Q: The target is holo-[acyl-carrier-protein] synthase: MLRTGVDIIEIERVRAAIDAHGERFLRRVYTEAELACCGDRVESLAARFAAKEAVAKALGIGVWREGVGWTDIEVLRNECGAPVLHLHGAAAALAAEQGLVTWSLSLSHHRTQAVAFVIAMGET

The starting binder is a nanobody, numbered sequentially like the target: EVQLVESGGGLVQPGRSLTLSCAASGFTSGIYAMGWYRQAPGKQRELVAAINDRSTEYADSVKGRFTISRDNAKNSIYLQMNSLRPEDTALYYCAARDLFDDGLYWGQGTQVTVSS

The two are predicted to dock like this:
Amino acid sequence: MLRTGVDIIEIERVRAAIDAHGERFLRRVYTEAELACCGDRVESLAARFAAKEAVAKALGIGVWREGVGWTDIEVLRNECGAPVLHLHGAAAALAAEQGLVTWSLSLSHHRTQAVAFVIAMGET
Amino acid sequence: EVQLVESGGGLVQPGRSLTLSCAASGFTSGIYAMGWYRQAPGKQRELVAAINDRSTEYADSVKGRFTISRDNAKNSIYLQMNSLRPEDTALYYCAARDLFDDGLYWGQGTQVTVSS
């Protein structure tokens, strides 16, 4: 089984949400570890937002996200600075149900947009 | 205060087209997704089409005939309904999901009647 997901977001969409809602938006969407990892860099936060959406697509989660929380899909960094995906809660349960055991994630951004691409593979 | 206002319903002949609009206001935390549901007399409410920033979703019965679109600047969505059939007759509701709330918000509905 091979699944993919891709998402692109305008960085200004995330900046506007932060400007309008502050900590309520940040705490709704990101874990404390993600916030610590990104600091104030909106482009890094936008890339992780795109990653959460890309993973949702790979899991086959519909437009309404049906019970999968934003923080169920956590994107941290390893020591080399590469993104590392951690699934929790309903997202982890859905991945296990589908037999998706191996995940690979890539992030990128330029001045206006951030993109995330994910591949998920299973034993079957 | 959260409000969803539908417009564009009416009586049309089979094979004709109609465009529904829904304007959202009062979503101070932002809107994650919006969509259209419909309920025919004596039936359960069913999904017609939904949209978020990255994808769209359609019921099988409307695929290829209906198109959902979104105007982010106006917090509005539209449903272009082509090749209408009598079985499309229903009360059409706009729905939206807030970024902070887990529930759906609903409009009051707009009636679409397809009859010869």

A: All structures and outcomes here are computed predictions, unverified by measurement.

Q: Binder Arg54 forms salt bridges with target Asp7 and Glu53, while Met34 grazes target Trp64 and Leu104 rests against it. Would Met34Asp + Arg54Tyr + Leu104Trp bind less well than the starting design?

A: Yes, it is predicted to bind less well. The mutant has no reliable placement, so contacts cannot explain the loss. The start remains the working design.

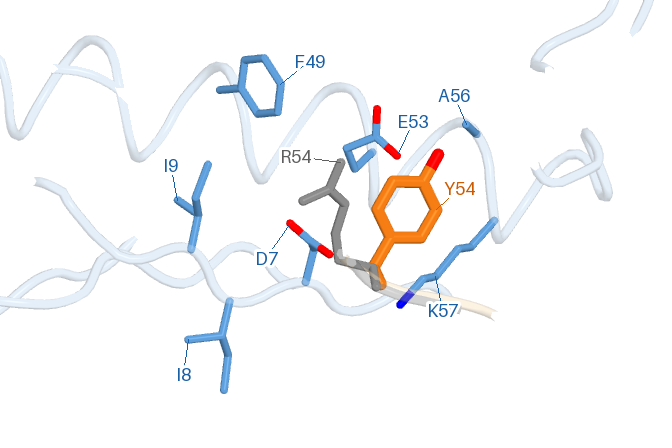
Arg54Tyr is overlaid on the earlier pose near target Asp7 and Glu53, with the old side chain gray, the new one orange and target residues blue. In every panel, a dashed line is a polar contact in that particular model; the description keeps to bonds found in a majority of the models.

Q: Binder Tyr32 hydrogen-bonds to target Glu53 and lies against Arg65 and Trp70. Binder Glu57 bonds to target Val63's backbone, and Ala96 brushes target Trp64. What happens to affinity with Tyr32Thr + Glu57Arg + Ala96Thr?

A: Predicted affinity falls. The binding geometry is uncertain, and no single substitution can be blamed.

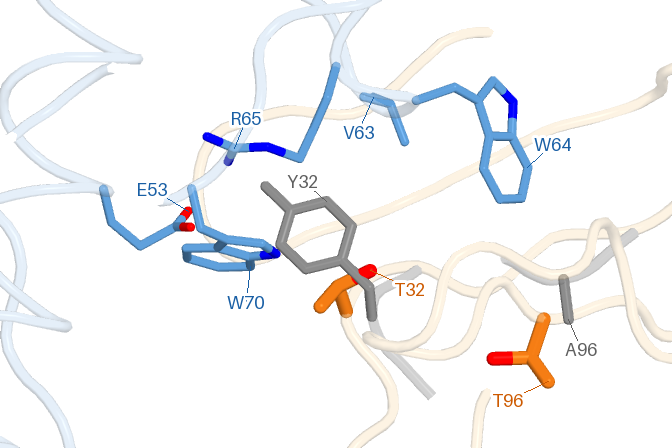
Tyr32Thr and Ala96Thr appear with target Glu53, Trp64 and Trp70.

Q: Binder Ser55 skims target Lys57 and Val63, and Ala96 skims target Trp64. Binder Leu99 touches target Phe25 and bonds through its backbone to Arg28. Does Ser55Arg + Ala96Glu + Leu99Ile at least match the working design?

A: Yes, it is predicted to surpass it, and all three substitutions carry forward. Arg55 lies against target Lys57 and Val63 and hydrogen-bonds to the Ile61 and Gly62 backbones. Ile99 keeps leucine's contacts and adds target Trp70, while Glu96 stays marginal. Arginine's reach and isoleucine's branching may both help, but their effects are not separated.

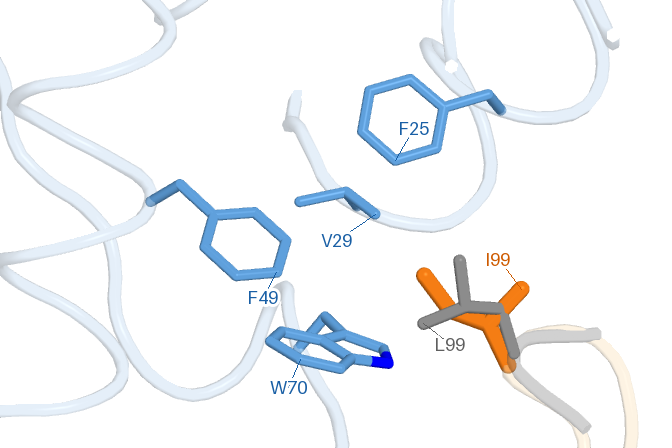
Leu99Ile appears with target Phe25 and Trp70.

Q: Binder Tyr32 contacts target Glu53, Arg65 and Trp70. Is Tyr32Asp a better binder than the working design?

A: No, it is modelled as poorer. Asp32 only grazes target Trp70. It probably lacks the ring's reach, and its charge may suit target Glu53 badly.

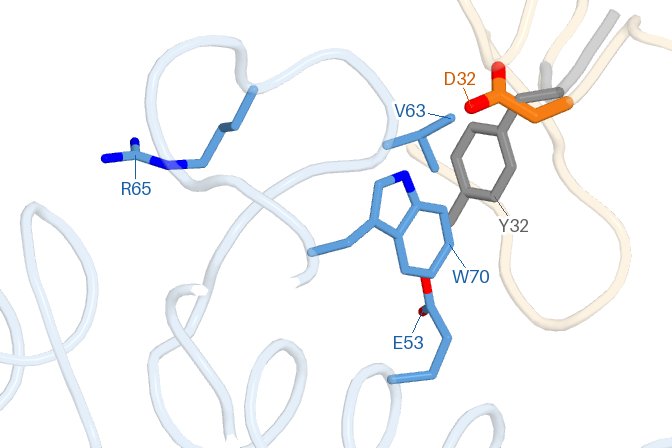
Tyr32Asp is shown with target Glu53, Arg65 and Trp70.

Q: Binder Ala50 nestles against target Val63 and Trp64. Does Ala50Lys raise, lower or preserve binding?

A: It lowers predicted binding sharply. No dependable pose emerges, but a long, charged side chain plausibly cannot fit where a methyl group meets hydrophobic residues.

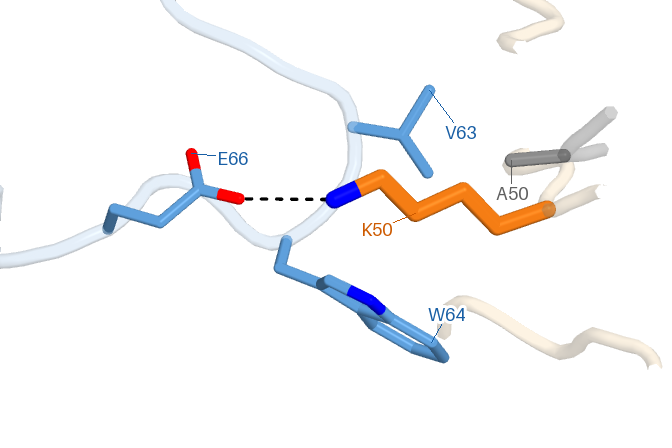
Ala50Lys is shown with target Val63 and Trp64.

Q: Binder Thr56 and Ala95 lightly touch target Val63 and Trp64, respectively, and Ile99 sits against target Phe25 and Trp70. What does Thr56Tyr + Ala95Leu + Ile99Phe do to the interaction?

A: Nothing notable: the computed interaction holds, and the working design stays. Phe99 adds packing with target Arg28 and Val29, Leu95 meets target Trp64, and Tyr56 remains peripheral. Losses elsewhere may offset this, including binder Tyr32's hydrogen bond and some packing by binder Tyr37 and Arg55.

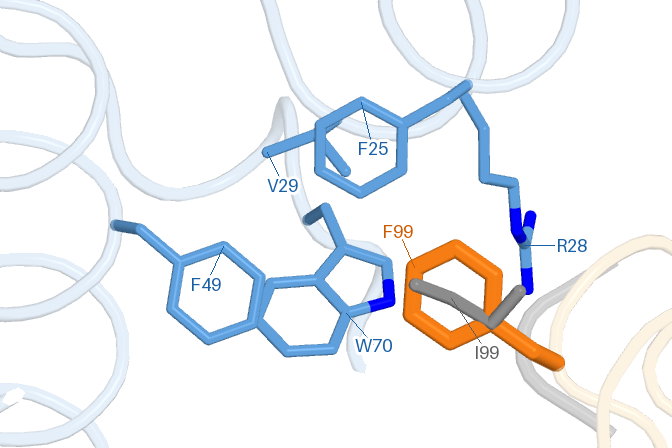
Ile99Phe appears with target Phe25, Arg28, Val29 and Trp70.

Q: Would Tyr32Leu, replacing the binder ring that meets target Glu53, Arg65 and Trp70, bind less well?

A: Yes, far less well in the prediction, with no trustworthy placement. Hydrophobicity alone seems unable to replace tyrosine's flat ring and hydroxyl.

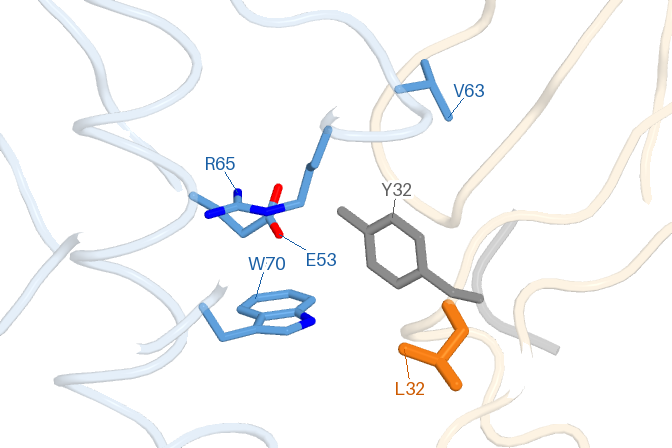
Tyr32Leu appears with target Glu53, Arg65 and Trp70.

Q: Binder Arg54 touches target Phe49 and pairs with the charges of Asp7 and Glu53. What happens to affinity with Arg54Ser?

A: Predicted affinity rises, and Ser54 joins the working design. It trades both salt bridges for hydrogen bonds to target Asp7 and Lys57. A small, neutral residue may sit more comfortably near the positive charges of target Lys57 and binder Arg55.

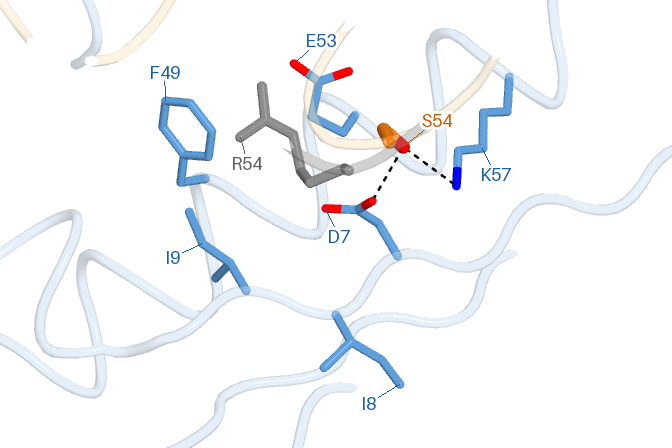
Arg54Ser is shown with target Asp7, Glu53 and Lys57.

Q: Binder Arg97 leans on target Trp64 and bonds to its backbone, but now lies near target Arg28. I need something at least as good as the working design. Does Arg97Asn clear that bar?

A: Yes, it is predicted to exceed it, and it is kept. Asn97 still contacts target Trp64, without the hydrogen bond. Relieving repulsion from Arg28 probably outweighs that loss, even though binder Glu57 now approaches the like-charged target Glu66.

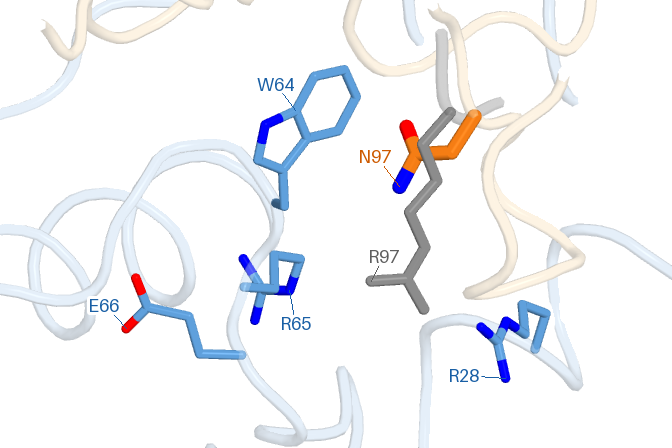
Arg97Asn is shown with target Arg28 and Trp64.

Q: Binder Leu104 rests against target Trp64. Is the Leu104Asn mutant a better binder?

A: No, it is predicted to be much poorer. Asn104 still meets Trp64, now joined by binder Leu47, while binder Ser54 loses its backbone bond to target Lys57. A polar amide likely makes a worse partner for the indole ring than leucine does.

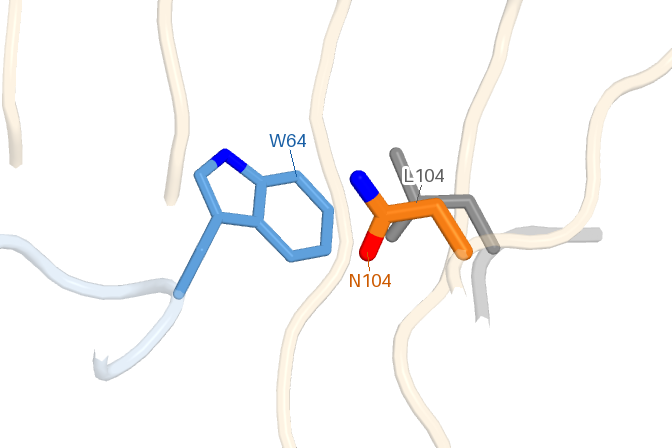
Leu104Asn appears beside target Trp64.

Q: Binder Phe100 lies against target His21, Arg24, Phe25 and Arg28. Does Phe100Ala raise, lower or preserve binding?

A: It lowers modelled binding. Ala100 retains target His21 and Arg24 and gains a backbone bond to the latter, but loses Phe25 and Arg28. Polar contacts shift elsewhere, including a new salt bridge from binder Asp101 to target Arg24, apparently without making up for the ring's coverage of this helical surface.

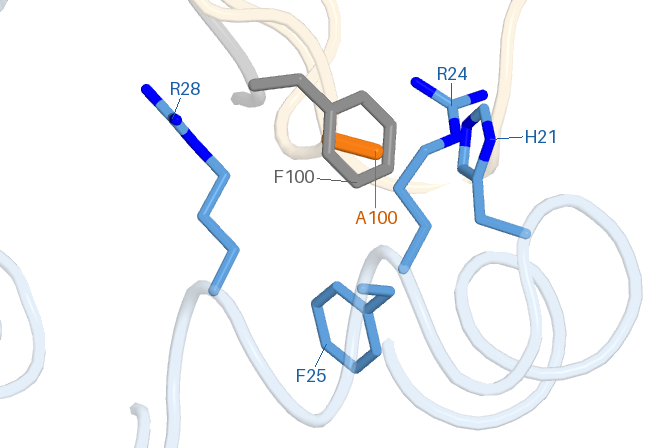
Phe100Ala appears with target His21, Arg24, Phe25 and Arg28.

Q: Binder Tyr32 contacts target Glu53, Arg65 and Trp70. Binder Gly35 skims target Trp64, and Asp53 forms a salt bridge with target Arg13. What does Tyr32Ala + Gly35Met + Asp53Gln do to the interaction?

A: It greatly loosens the predicted interaction. Ala32 has no lasting contact, Met35 meets target Trp64, and Gln53 trades target Arg13 for Ile9. Binder Ile31 gains contacts, but Ala33 and Ala50 lose their packing with target Trp64. The missing ring, lost salt bridge and added bulk could each contribute.

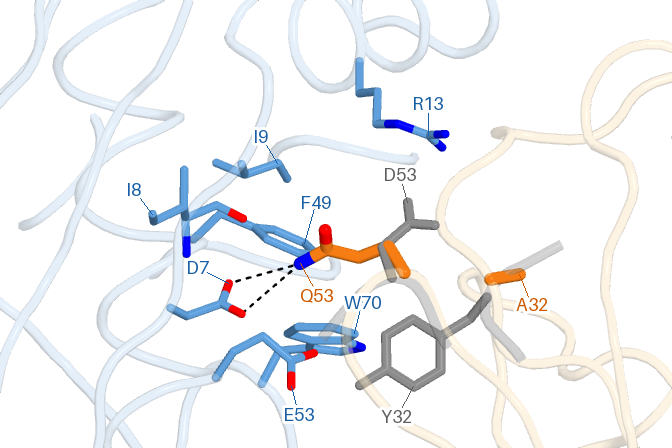
Tyr32Ala and Asp53Gln are shown with target Ile9, Arg13, Glu53 and Trp70.

Q: Binder Met34 hardly reaches target Trp64. Would Met34Leu bind less well?

A: Yes, it is expected to bind far less well. No reliable pose emerges, and that faint contact does not explain the loss. This position usually points into a nanobody's core, so it may support the binding loops.

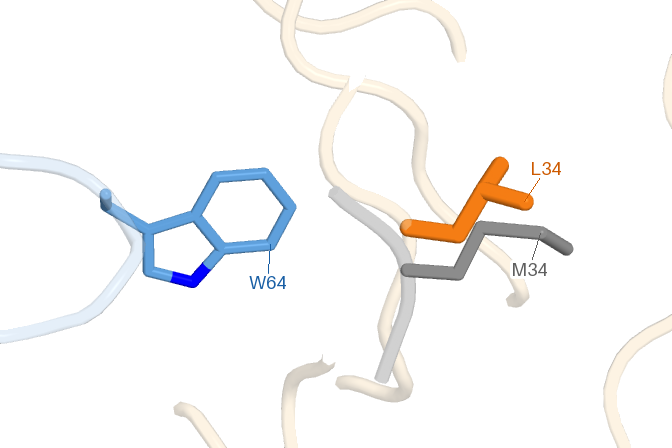
Met34Leu is shown with target Trp64.

Q: Binder Glu57 touches target Gly62 and bonds to Val63's backbone, near Glu66. Binder Ala95 and Asp101 graze target Trp64 and Arg28, respectively. What happens to affinity with Glu57Leu + Ala95Trp + Asp101Trp?

A: Computed affinity falls steeply, and the placement is uncertain. Leucine cannot make glutamate's hydrogen bond, and two tryptophans may be hard to accommodate, but the cause is unresolved.

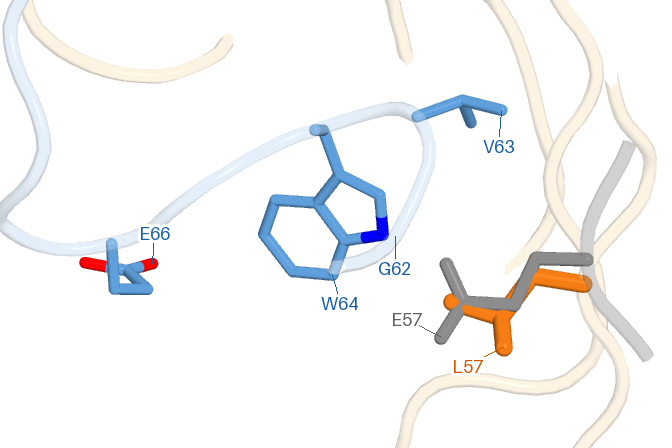
Glu57Leu appears with target Gly62, Val63 and Glu66.

Q: Binder Tyr32 hydrogen-bonds to target Glu53 and rests against Arg65 and Trp70. Is Tyr32Lys at least as good as the working design?

A: No, it is predicted to fall far short. Lys32 finds no stable partner, even in the oppositely charged target Glu53. Binder Gly30 and Ile31 gain contacts while Ser29 loses its bond to target His21, suggesting that the loop shifts without its aromatic anchor.

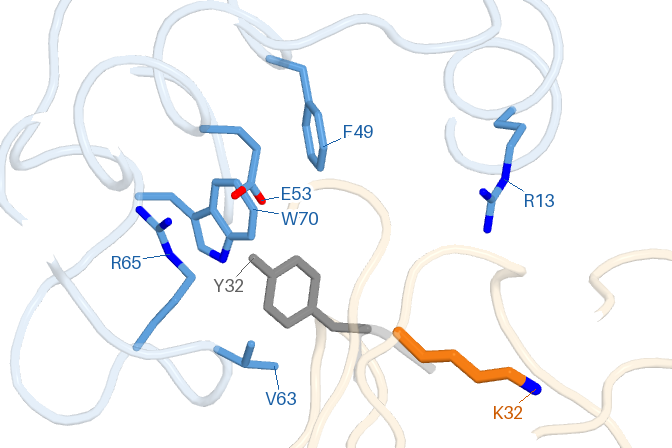
Tyr32Lys appears with target Glu53, Arg65 and Trp70.

Q: Binder Arg55 forms a salt bridge with target Glu53, touches Lys57 and Val63, and bonds to the Ile61 and Gly62 backbones, close to Arg65. Is Arg55Lys a better binder?

A: No, the two are predicted to be on par, so Arg55 stays. Lys55 lies against target Lys57, Gly62 and Val63 and keeps the Ile61 bond. Less repulsion from target Arg65 may balance losing the salt bridge and the Gly62 bond.

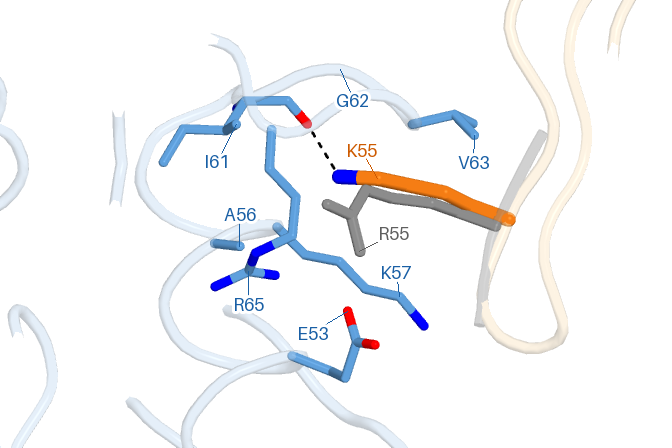
Arg55Lys is shown with target Glu53, Lys57, Ile61, Gly62 and Val63.

Q: Which design is best overall?

A: The one carrying Arg54Ser + Ser55Arg + Ala96Glu + Arg97Asn + Leu99Ile. It is predicted to bind far better than the start, with moderate confidence in its interface.

Its sequence is: EVQLVESGGGLVQPGRSLTLSCAASGFTSGIYAMGWYRQAPGKQRELVAAINDSRTEYADSVKGRFTISRDNAKNSIYLQMNSLRPEDTALYYCAENDIFDDGLYWGQGTQVTVSS

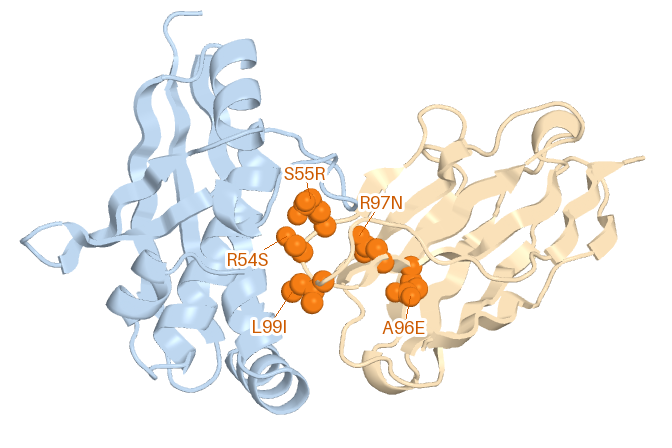
The final complex shows the target in pale blue, the binder in pale orange and the changed side chains as orange spheres.

Q: What does this target want from a binder?

A: The predictions favor surrounding target Trp64 with binder Ala33, Tyr37, a small Ala50, a neutral Asn97 and a hydrophobic Leu104. The helical surface around target Phe25 suits nonpolar bulk from binder Ile99 and Phe100, while binder Asp53 and Asp102 pair with target Arg13 and Arg28. Binder Tyr32 spans target Glu53, Arg65 and Trp70, and every mutant replacing it fares worse. Near target Lys57, the preference is for a small, polar Ser54 beside a long, positive arginine or lysine at binder position 55.

In the binder, the predictions argue against lysine at 50, asparagine at 104, removing the ring at 100 and even the conservative Met34Leu. They also disfavor arginine at 54 and 97, where nearby positive charges may cost more than its polar bonds return.